Designing a minibinder for a DUF1508 domain-containing protein

The target is a DUF1508 domain-containing protein from Alphaproteobacteria.

Target sequence: MATRPYPSFLIYKDAVGEFRWRYQASNTKIIADSGEGYVNKADCQHGIDLVKASANSEVWVTQDAK

Starting minibinder: SRFRIRVELTPFFANVDVFVNRRDPDLIDAVERAAFAFAREVKRRSGQRVAIDIEPEGGEVDIWAEMPREYLREYLRLIRRLD

The predicted pose of the binder on its target:
């Protein structure tokens, strides 16, 4: 695989062959990921697209995290 | 050697490419199975995830894996035993 820039999203196959994504910061630390695996790569890509479109998403804080 | 290995280090990860000639399907299968078995073992031990990608590239197949740096030596030992 070619060297990739950071920060960036990566779609990869996990240990059971399902698609996952992760997002790595400029120092390569993983700061977000898909949580679950996807059978279809397109669904994995769609998850990335939703995150990329989330600039106006609300942030909610639970009482215990305040 | 029946394959070529390239290693790239980042602050947190080691990226390993194993290039196998397309004319050696048994070795391609062996490396692929070893990569996925290794990913299962890393997850079992530590919960960490090895990223795997397999692509044809010219006359070769590139079996790529990105792992936490501390697993690099163990992975290379595993792969080299397949030679």
């Amino acid at each position: 695989m070619a060297t990739r820039p950071y920060p960036s999203f990566l779609i990869y196959k996990d240990a059971v062959g399902e698609f996952r994504w992760r997002y790595q910061a400029s120092n390569t630390k993983i700061i977000a990921d898909s949580g679950e695996g996807y059978v279809n790569k397109a669904d994995c890509q769609h998850g990335i697209d939703l995150v990329k479109a989330s600039a106006n998403s609300e942030v909610w804080v639970t009482q215990d995290a305040k | 050697s029946r394959f070529r290995i390239r290693v790239e280090l980042t602050p947190f990860f080691a990226n390993v490419d194993v290039f196998v000639n397309r004319r050696d399907p048994d070795l391609i299968d062996a490396v692929e199975r070893a990569a996925f078995a290794f990913a299962r073992e890393v997850k079992r031990r530590s919960g960490q995830r090895v990223a795997i990608d397999i692509e044809p590239e010219g006359g070769e197949v590139d079996i790529w894996a990105e792992m936490p740096r501390e697993y690099l030596r163990e992975y290379l030992r595993l792969i080299r035993r397949l030679d």

All structures and binding effects described here are computed predictions, and none has been measured.

Does changing the binder's phenylalanine 13 to arginine and aspartate 62 to asparagine outperform the starting design? No, it is predicted to bind far worse. Phe13, in the second strand, rests against the target's Ile30, while Asp62, in the fourth, hydrogen-bonds to the backbone of target Met1. The variant has no reliable bound structure. A charged side chain may suit Ile30 poorly, though either change could be responsible. The start remains the working design.

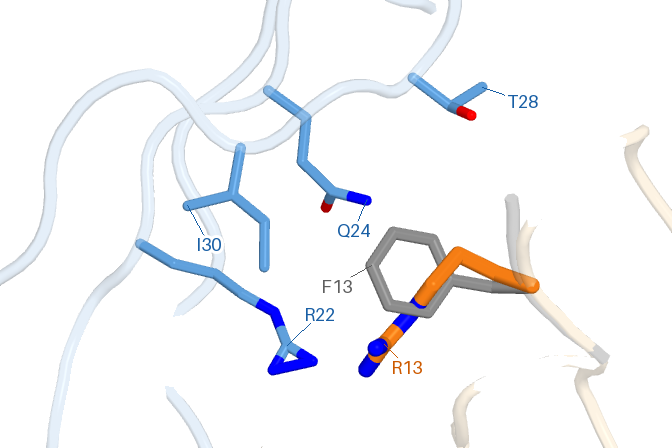
Phenylalanine 13 to arginine, overlaid on the earlier pose, with the old side chain gray, the new one orange and target Arg22, Gln24, Thr28 and Ile30 blue. Each close-up shows one of several predicted models, with close polar atoms joined by dashes; the text follows the consensus of the predictions, so the two can differ.

Is alanine 51 to glutamine with isoleucine 52 to glutamate a gain or a loss? A large predicted loss. In the binder's third strand, Ala51 sits against target Tyr12, and Ile52 shares a backbone hydrogen bond with target Lys13. The variant cannot be placed with confidence, perhaps because two long polar side chains disturb this close approach between strands.

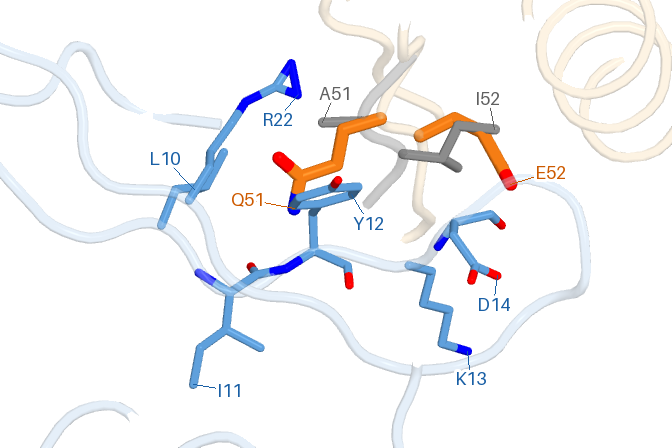
Alanine 51 to glutamine and isoleucine 52 to glutamate, overlaid on the earlier pose near target Tyr12 and Lys13.

Does the binder hold on as well with proline 11 to leucine and valine 50 to glutamate? No, its modelled hold is far weaker. Both are loop residues: Pro11 leans on target Thr28, and Val50 grazes target Tyr12 and Lys13. No dependable complex emerges, so these residues may matter for loop shape beyond their modest contacts.

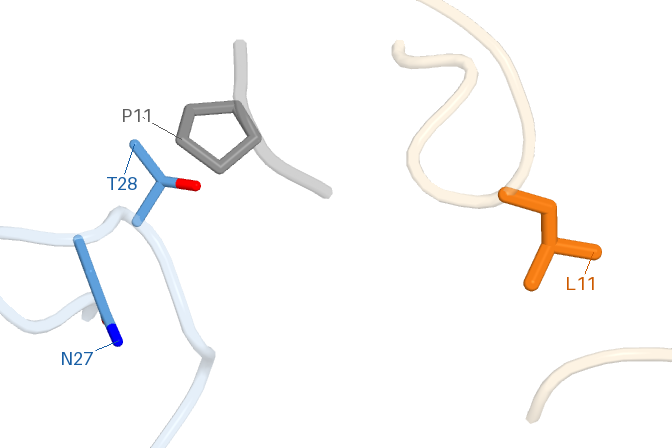
Proline 11 to leucine, overlaid on the earlier pose beside target Asn27 and Thr28.

Does phenylalanine 12 to asparagine with valine 50 to proline beat the working design? No, predicted binding falls far short. The binder's Phe12 lies against Asn27 and Lys29 in a target loop. Asparagine offers much less packing surface, and proline could distort the binder's backbone at 50, but the variant's placement is too uncertain to confirm either idea.

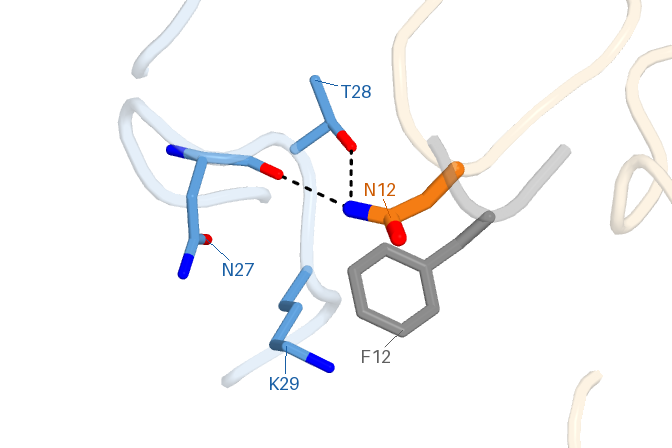
Phenylalanine 12 to asparagine, with target Asn27, Thr28 and Lys29.

Does proline 11 to histidine with alanine 51 to aspartate help or hurt? It is predicted to hurt badly, leaving no clear binding arrangement. The binder gives up a rigid proline against target Thr28 and puts a charge where a methyl group met target Tyr12. Shielding that charge from water would probably be costly.

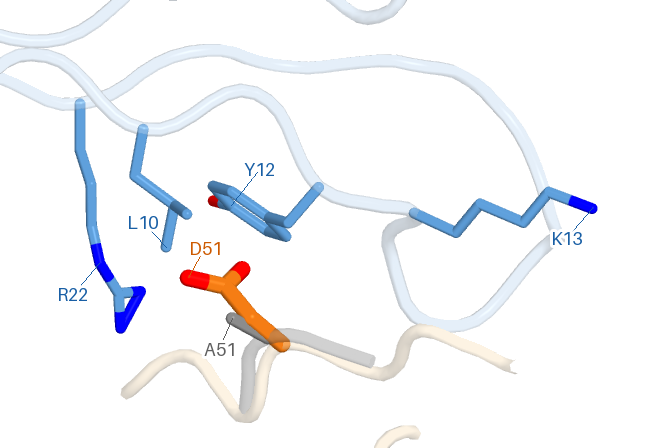
Alanine 51 to aspartate, overlaid on the earlier pose near target Leu10, Tyr12 and Arg22.

Is the grip as good with arginine 49 to proline and isoleucine 52 to leucine? No, it is predicted to be weaker, and the new contacts are uncertain. The binder's loop residue Arg49 lies against target Arg20, despite their like charges, and its backbone hydrogen-bonds to target Arg22. Proline removes the repulsion but may bend that backbone, while leucine at 52 favors a strand less than isoleucine does.

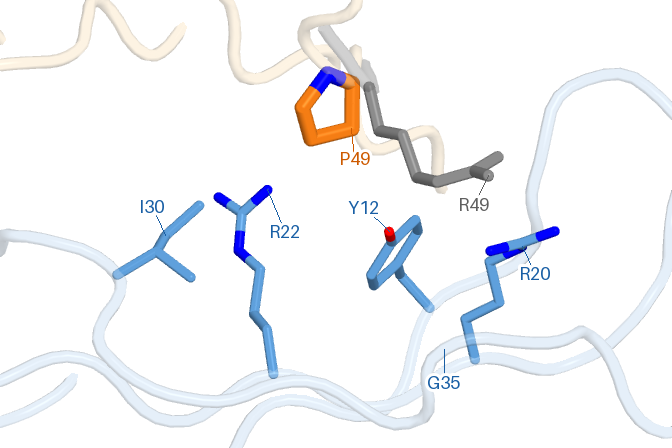
Arginine 49 to proline, with target Tyr12, Arg20 and Arg22.

Does proline 11 to serine with aspartate 17 to leucine improve on the working design? No, computed binding is far poorer, with no settled position on the target. Asp17, in the binder's second strand, hydrogen-bonds to the backbone of target Met1, which a leucine side chain cannot do. Serine may also loosen the loop that meets target Thr28.

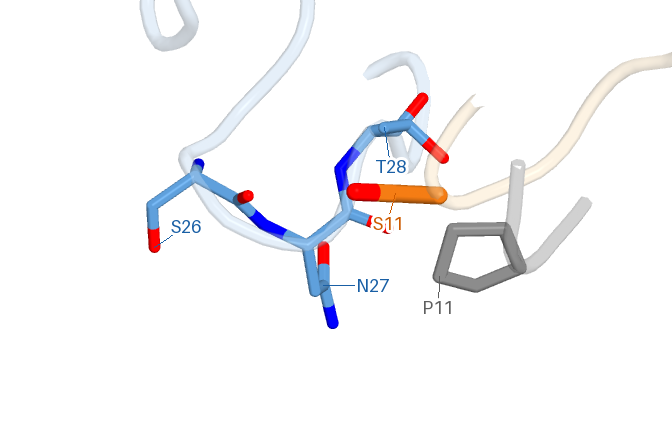
Proline 11 to serine, overlaid on the earlier pose beside target Ser26, Asn27 and Thr28.

Is arginine 40 to tryptophan with alanine 51 to leucine a step forward or back? A long step back in predicted binding. Arg40, on the binder's first helix, rests on target Ala15, and Ala51 on target Tyr12. The variant yields no trustworthy complex. Since leucine keeps position 51 nonpolar, size may be the trouble, there or at the bulky tryptophan.

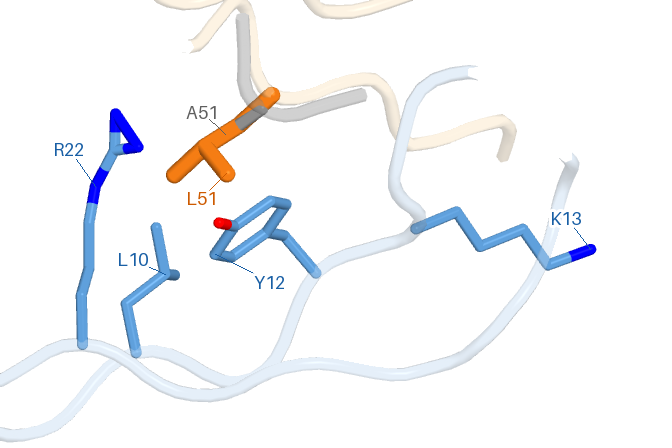
Alanine 51 to leucine, overlaid on the earlier pose near target Leu10, Tyr12 and Arg22.

Does the binder keep its hold with phenylalanine 12 to tryptophan and arginine 49 to glutamine? Yes, and it is predicted to hold better, so this becomes the working design. Trp12 keeps the contacts with target Asn27 and Lys29 and adds packing and a backbone hydrogen bond to Thr28. Gln49 retains the contacts with target Arg20 and Arg22, sheds the like charge and reaches target Tyr12. Broader packing and less repulsion may both contribute.

Elsewhere, the binder's Thr10 gains a hydrogen bond to target Thr28. However, its Phe36 and Ile52 lose their contacts with target Lys13, and its Lys43 now sits near the positive target Arg20.

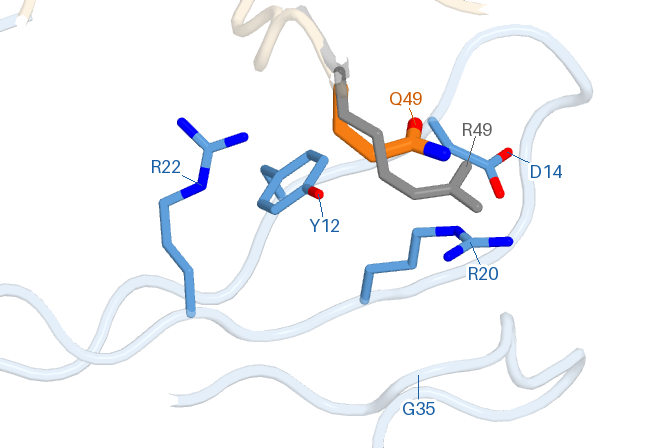
Arginine 49 to glutamine, with target Tyr12, Arg20 and Arg22.

Does arginine 6 to isoleucine with phenylalanine 36 to histidine outperform this new working design? No, it is predicted to do far worse and cannot be placed reliably. Arg6, in the binder's first strand, only brushes target Met1 at this stage, while Phe36, on the first helix, covers target Ala15. A smaller, more polar ring may serve that nonpolar contact poorly, though its effect is not isolated.

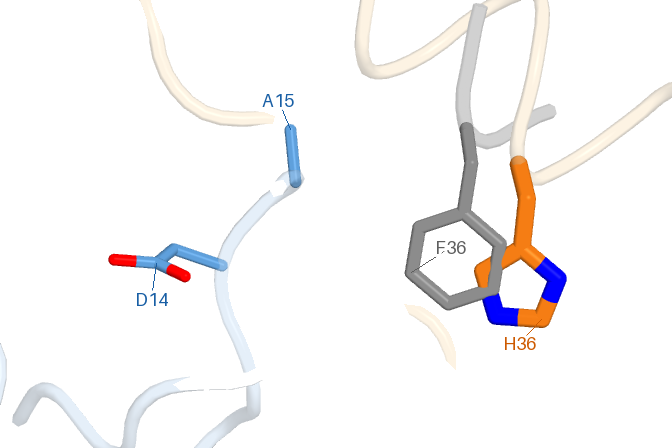
Phenylalanine 36 to histidine, with target Asp14 and Ala15.

Is lysine 43 to leucine with aspartate 53 to isoleucine a gain or a loss? A large predicted gain, and both changes are carried forward. On the binder's first helix, Leu43 removes the positive charge near target Arg20 and lightly touches target Ala15. In the third strand, Asp53 hardly reached target Met1, whereas Ile53 nestles against Met1, Leu10 and Tyr12. The binder's Phe36 packing and Ile52 backbone bond with target Lys13 also return. A nonpolar, strand-favoring residue seems well matched to this greasy patch, though relief of repulsion may share the credit.

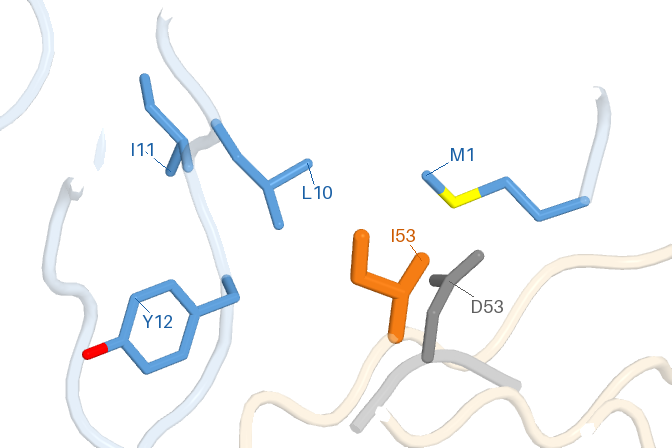
Aspartate 53 to isoleucine, with target Met1, Leu10, Ile11 and Tyr12.

Does binding hold up with proline 11 to glutamate and leucine 43 back to lysine? No, it is expected to be far weaker. The binder's Pro11 now rests on target Asn27, but Glu11 only skims Asn27 and Thr28, and neighboring Trp12 loses its Asn27 contact. Lys43 makes no lasting contact, although binder Phe36 gains one with target Asp14. A looser loop is a plausible cause, possibly compounded by the restored positive charge.

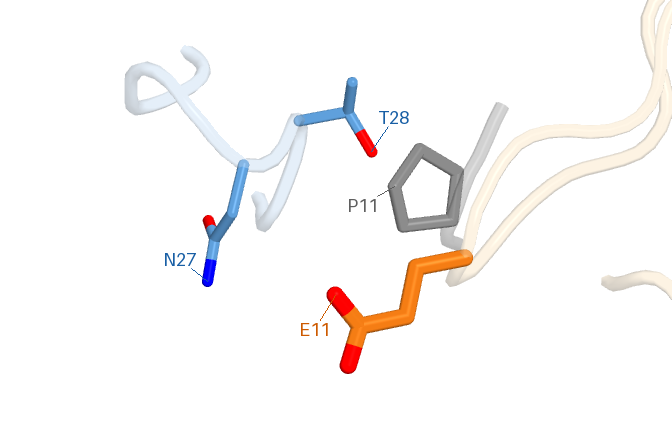
Proline 11 to glutamate, with target Asn27 and Thr28.

Does valine 50 to threonine with alanine 51 to arginine surpass the working design? No, modelled binding is far worse, with no convincing complex. The binder's Val50 lightly touches target Tyr12, Lys13 and Asp14, while Ala51 fits against Tyr12. Glutamine, aspartate, leucine and arginine at 51 have all accompanied large losses, suggesting limited room, although each came with a second change.

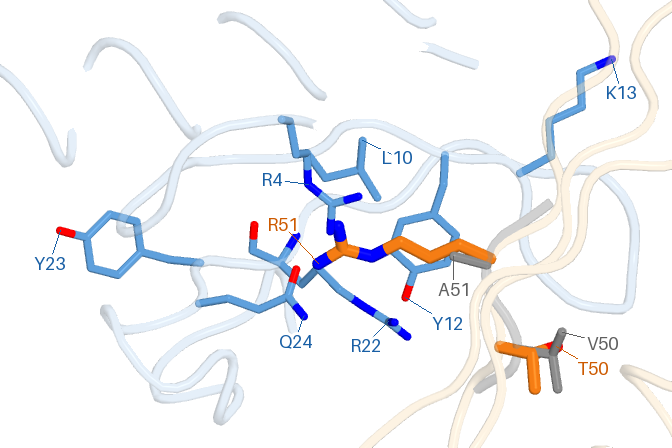
Valine 50 to threonine and alanine 51 to arginine, overlaid on the earlier pose near target Tyr12, Lys13 and Arg22.

Does glutamate 55 to alanine with glutamate 66 to glycine help or hurt? It hurts predicted binding greatly. Glu55, in the binder's third strand, merely grazes target Met1, but Glu66, in the fourth, forms salt bridges with target Arg4 and Arg22 and a hydrogen bond with Gln24. Neither replacement keeps a stable contact. The binder's Thr10 and Trp12 also lose their hydrogen bonds to target Thr28, and Pro11 leaves target Asn27. Losing the charge pairing is the likeliest explanation.

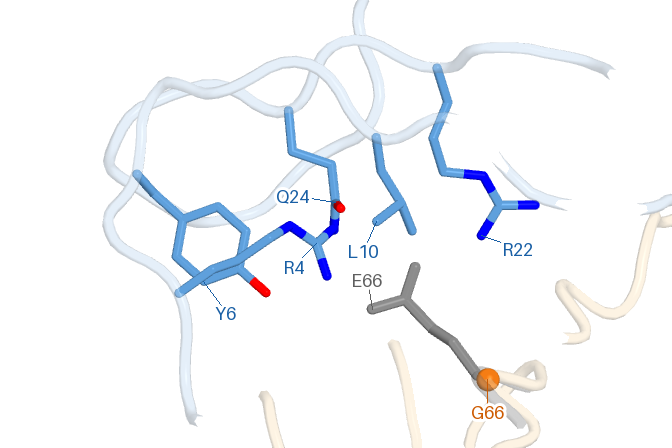
Glutamate 66 to glycine, with target Arg4, Arg22 and Gln24.

Does the binder hold on as well with phenylalanine 13 to histidine and tyrosine 71 to phenylalanine? Yes, its predicted hold is better still, and both changes join the working design. Phe13 lay against target Thr28 and Ile30. His13 keeps Ile30 and adds a hydrogen bond to target Gln24, so a ring with polar atoms seems to suit this mixed surface. The binder's Pro11 loses its packing on target Asn27. Position 71, on the second helix, has no persistent target contact before or after, so contacts cannot explain any part it plays.

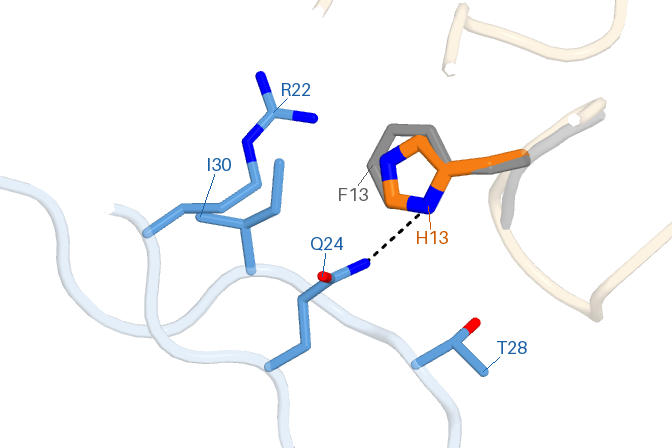
Phenylalanine 13 to histidine, with target Gln24, Thr28 and Ile30.

Does glutamine 49 to lysine with valine 50 to glutamate outdo that design? No, it is predicted to bind far worse, in no well-defined position. The binder's Gln49 lies against target Tyr12 and Arg20, hydrogen-bonds to the backbone of Ala15 and uses its own backbone to bond with Arg22. Lysine probably revives the repulsion with Arg20, while glutamate at 50 would bring a negative charge near target Asp14.

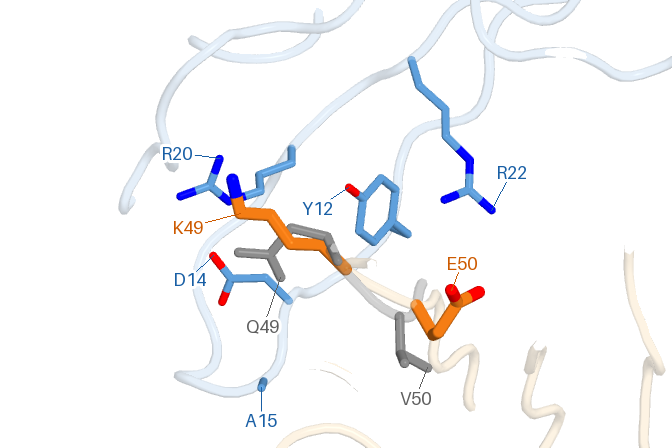
Glutamine 49 to lysine and valine 50 to glutamate, with target Tyr12, Asp14, Ala15, Arg20 and Arg22.

Is threonine 10 to phenylalanine with tryptophan 12 to tyrosine a gain or a loss? A large computed loss, with no reliable bound structure. The binder's Thr10 both touches and hydrogen-bonds to target Thr28, and Trp12 spans target Asn27 through Lys29. Phenylalanine adds bulk and lacks threonine's hydroxyl, while tyrosine may cover the loop less fully than tryptophan.

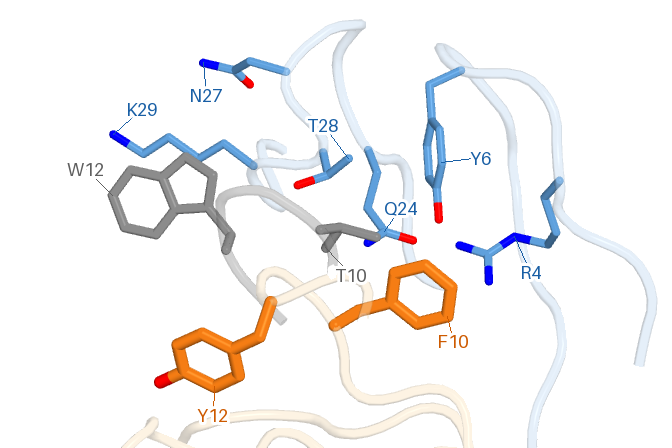
Threonine 10 to phenylalanine and tryptophan 12 to tyrosine, overlaid on the earlier pose near target Asn27, Thr28 and Lys29.

The best design overall carries Trp12, His13, Leu43, Gln49, Ile53 and Phe71. It is predicted to bind far better than the start, with a confidently modelled interface.

Final sequence: SRFRIRVELTPWHANVDVFVNRRDPDLIDAVERAAFAFAREVLRRSGQQVAIIIEPEGGEVDIWAEMPREFLREYLRLIRRLD

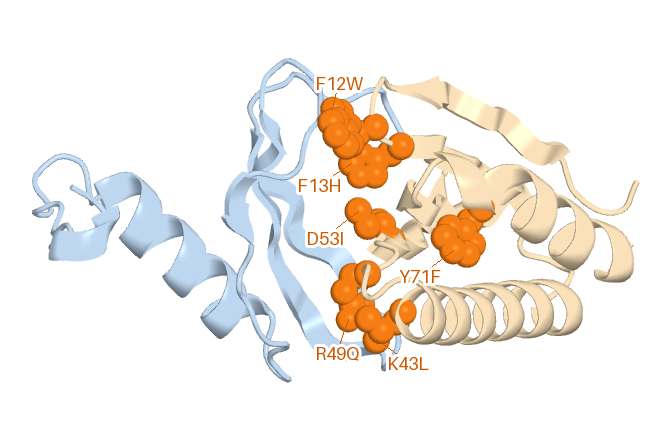
The final complex, with the target pale blue, the binder pale orange and side chains that differ from the start as orange spheres.

What does this target want from a binder? Because the changes come in pairs, preferences at single positions are inferences. The predictions favor a nonpolar center, with isoleucine at binder position 53 against target Met1, Leu10 and Tyr12, and binder Trp64 also covering Met1 and Leu10. Beside these, a small residue at 51 fits target Tyr12, and the backbone at 52 pairs with target Lys13. From the binder's helix, Phe36 meets target Lys13, while Ala39 and Arg40 meet target Ala15.

At the target's loop from Asn27 to Ile30, the predictions favor a small hydrogen-bonding residue at binder position 10, proline at 11, a broad tryptophan ring at 12 and a histidine at 13 that also reaches target Gln24. The target's arginines are best met by acidic or neutral partners: glutamate at 66 for Arg4 and Arg22, and glutamine at 49 and leucine at 43 in place of positive charges near Arg20. The binder's Arg6, Asp17 and Asp62 supply hydrogen bonds to the backbone of target Met1.

The same predictions argue against enlarging the binder's Ala51, replacing Pro11 or Val50, putting a positive charge at 13, 43 or 49, or removing the acid at 66.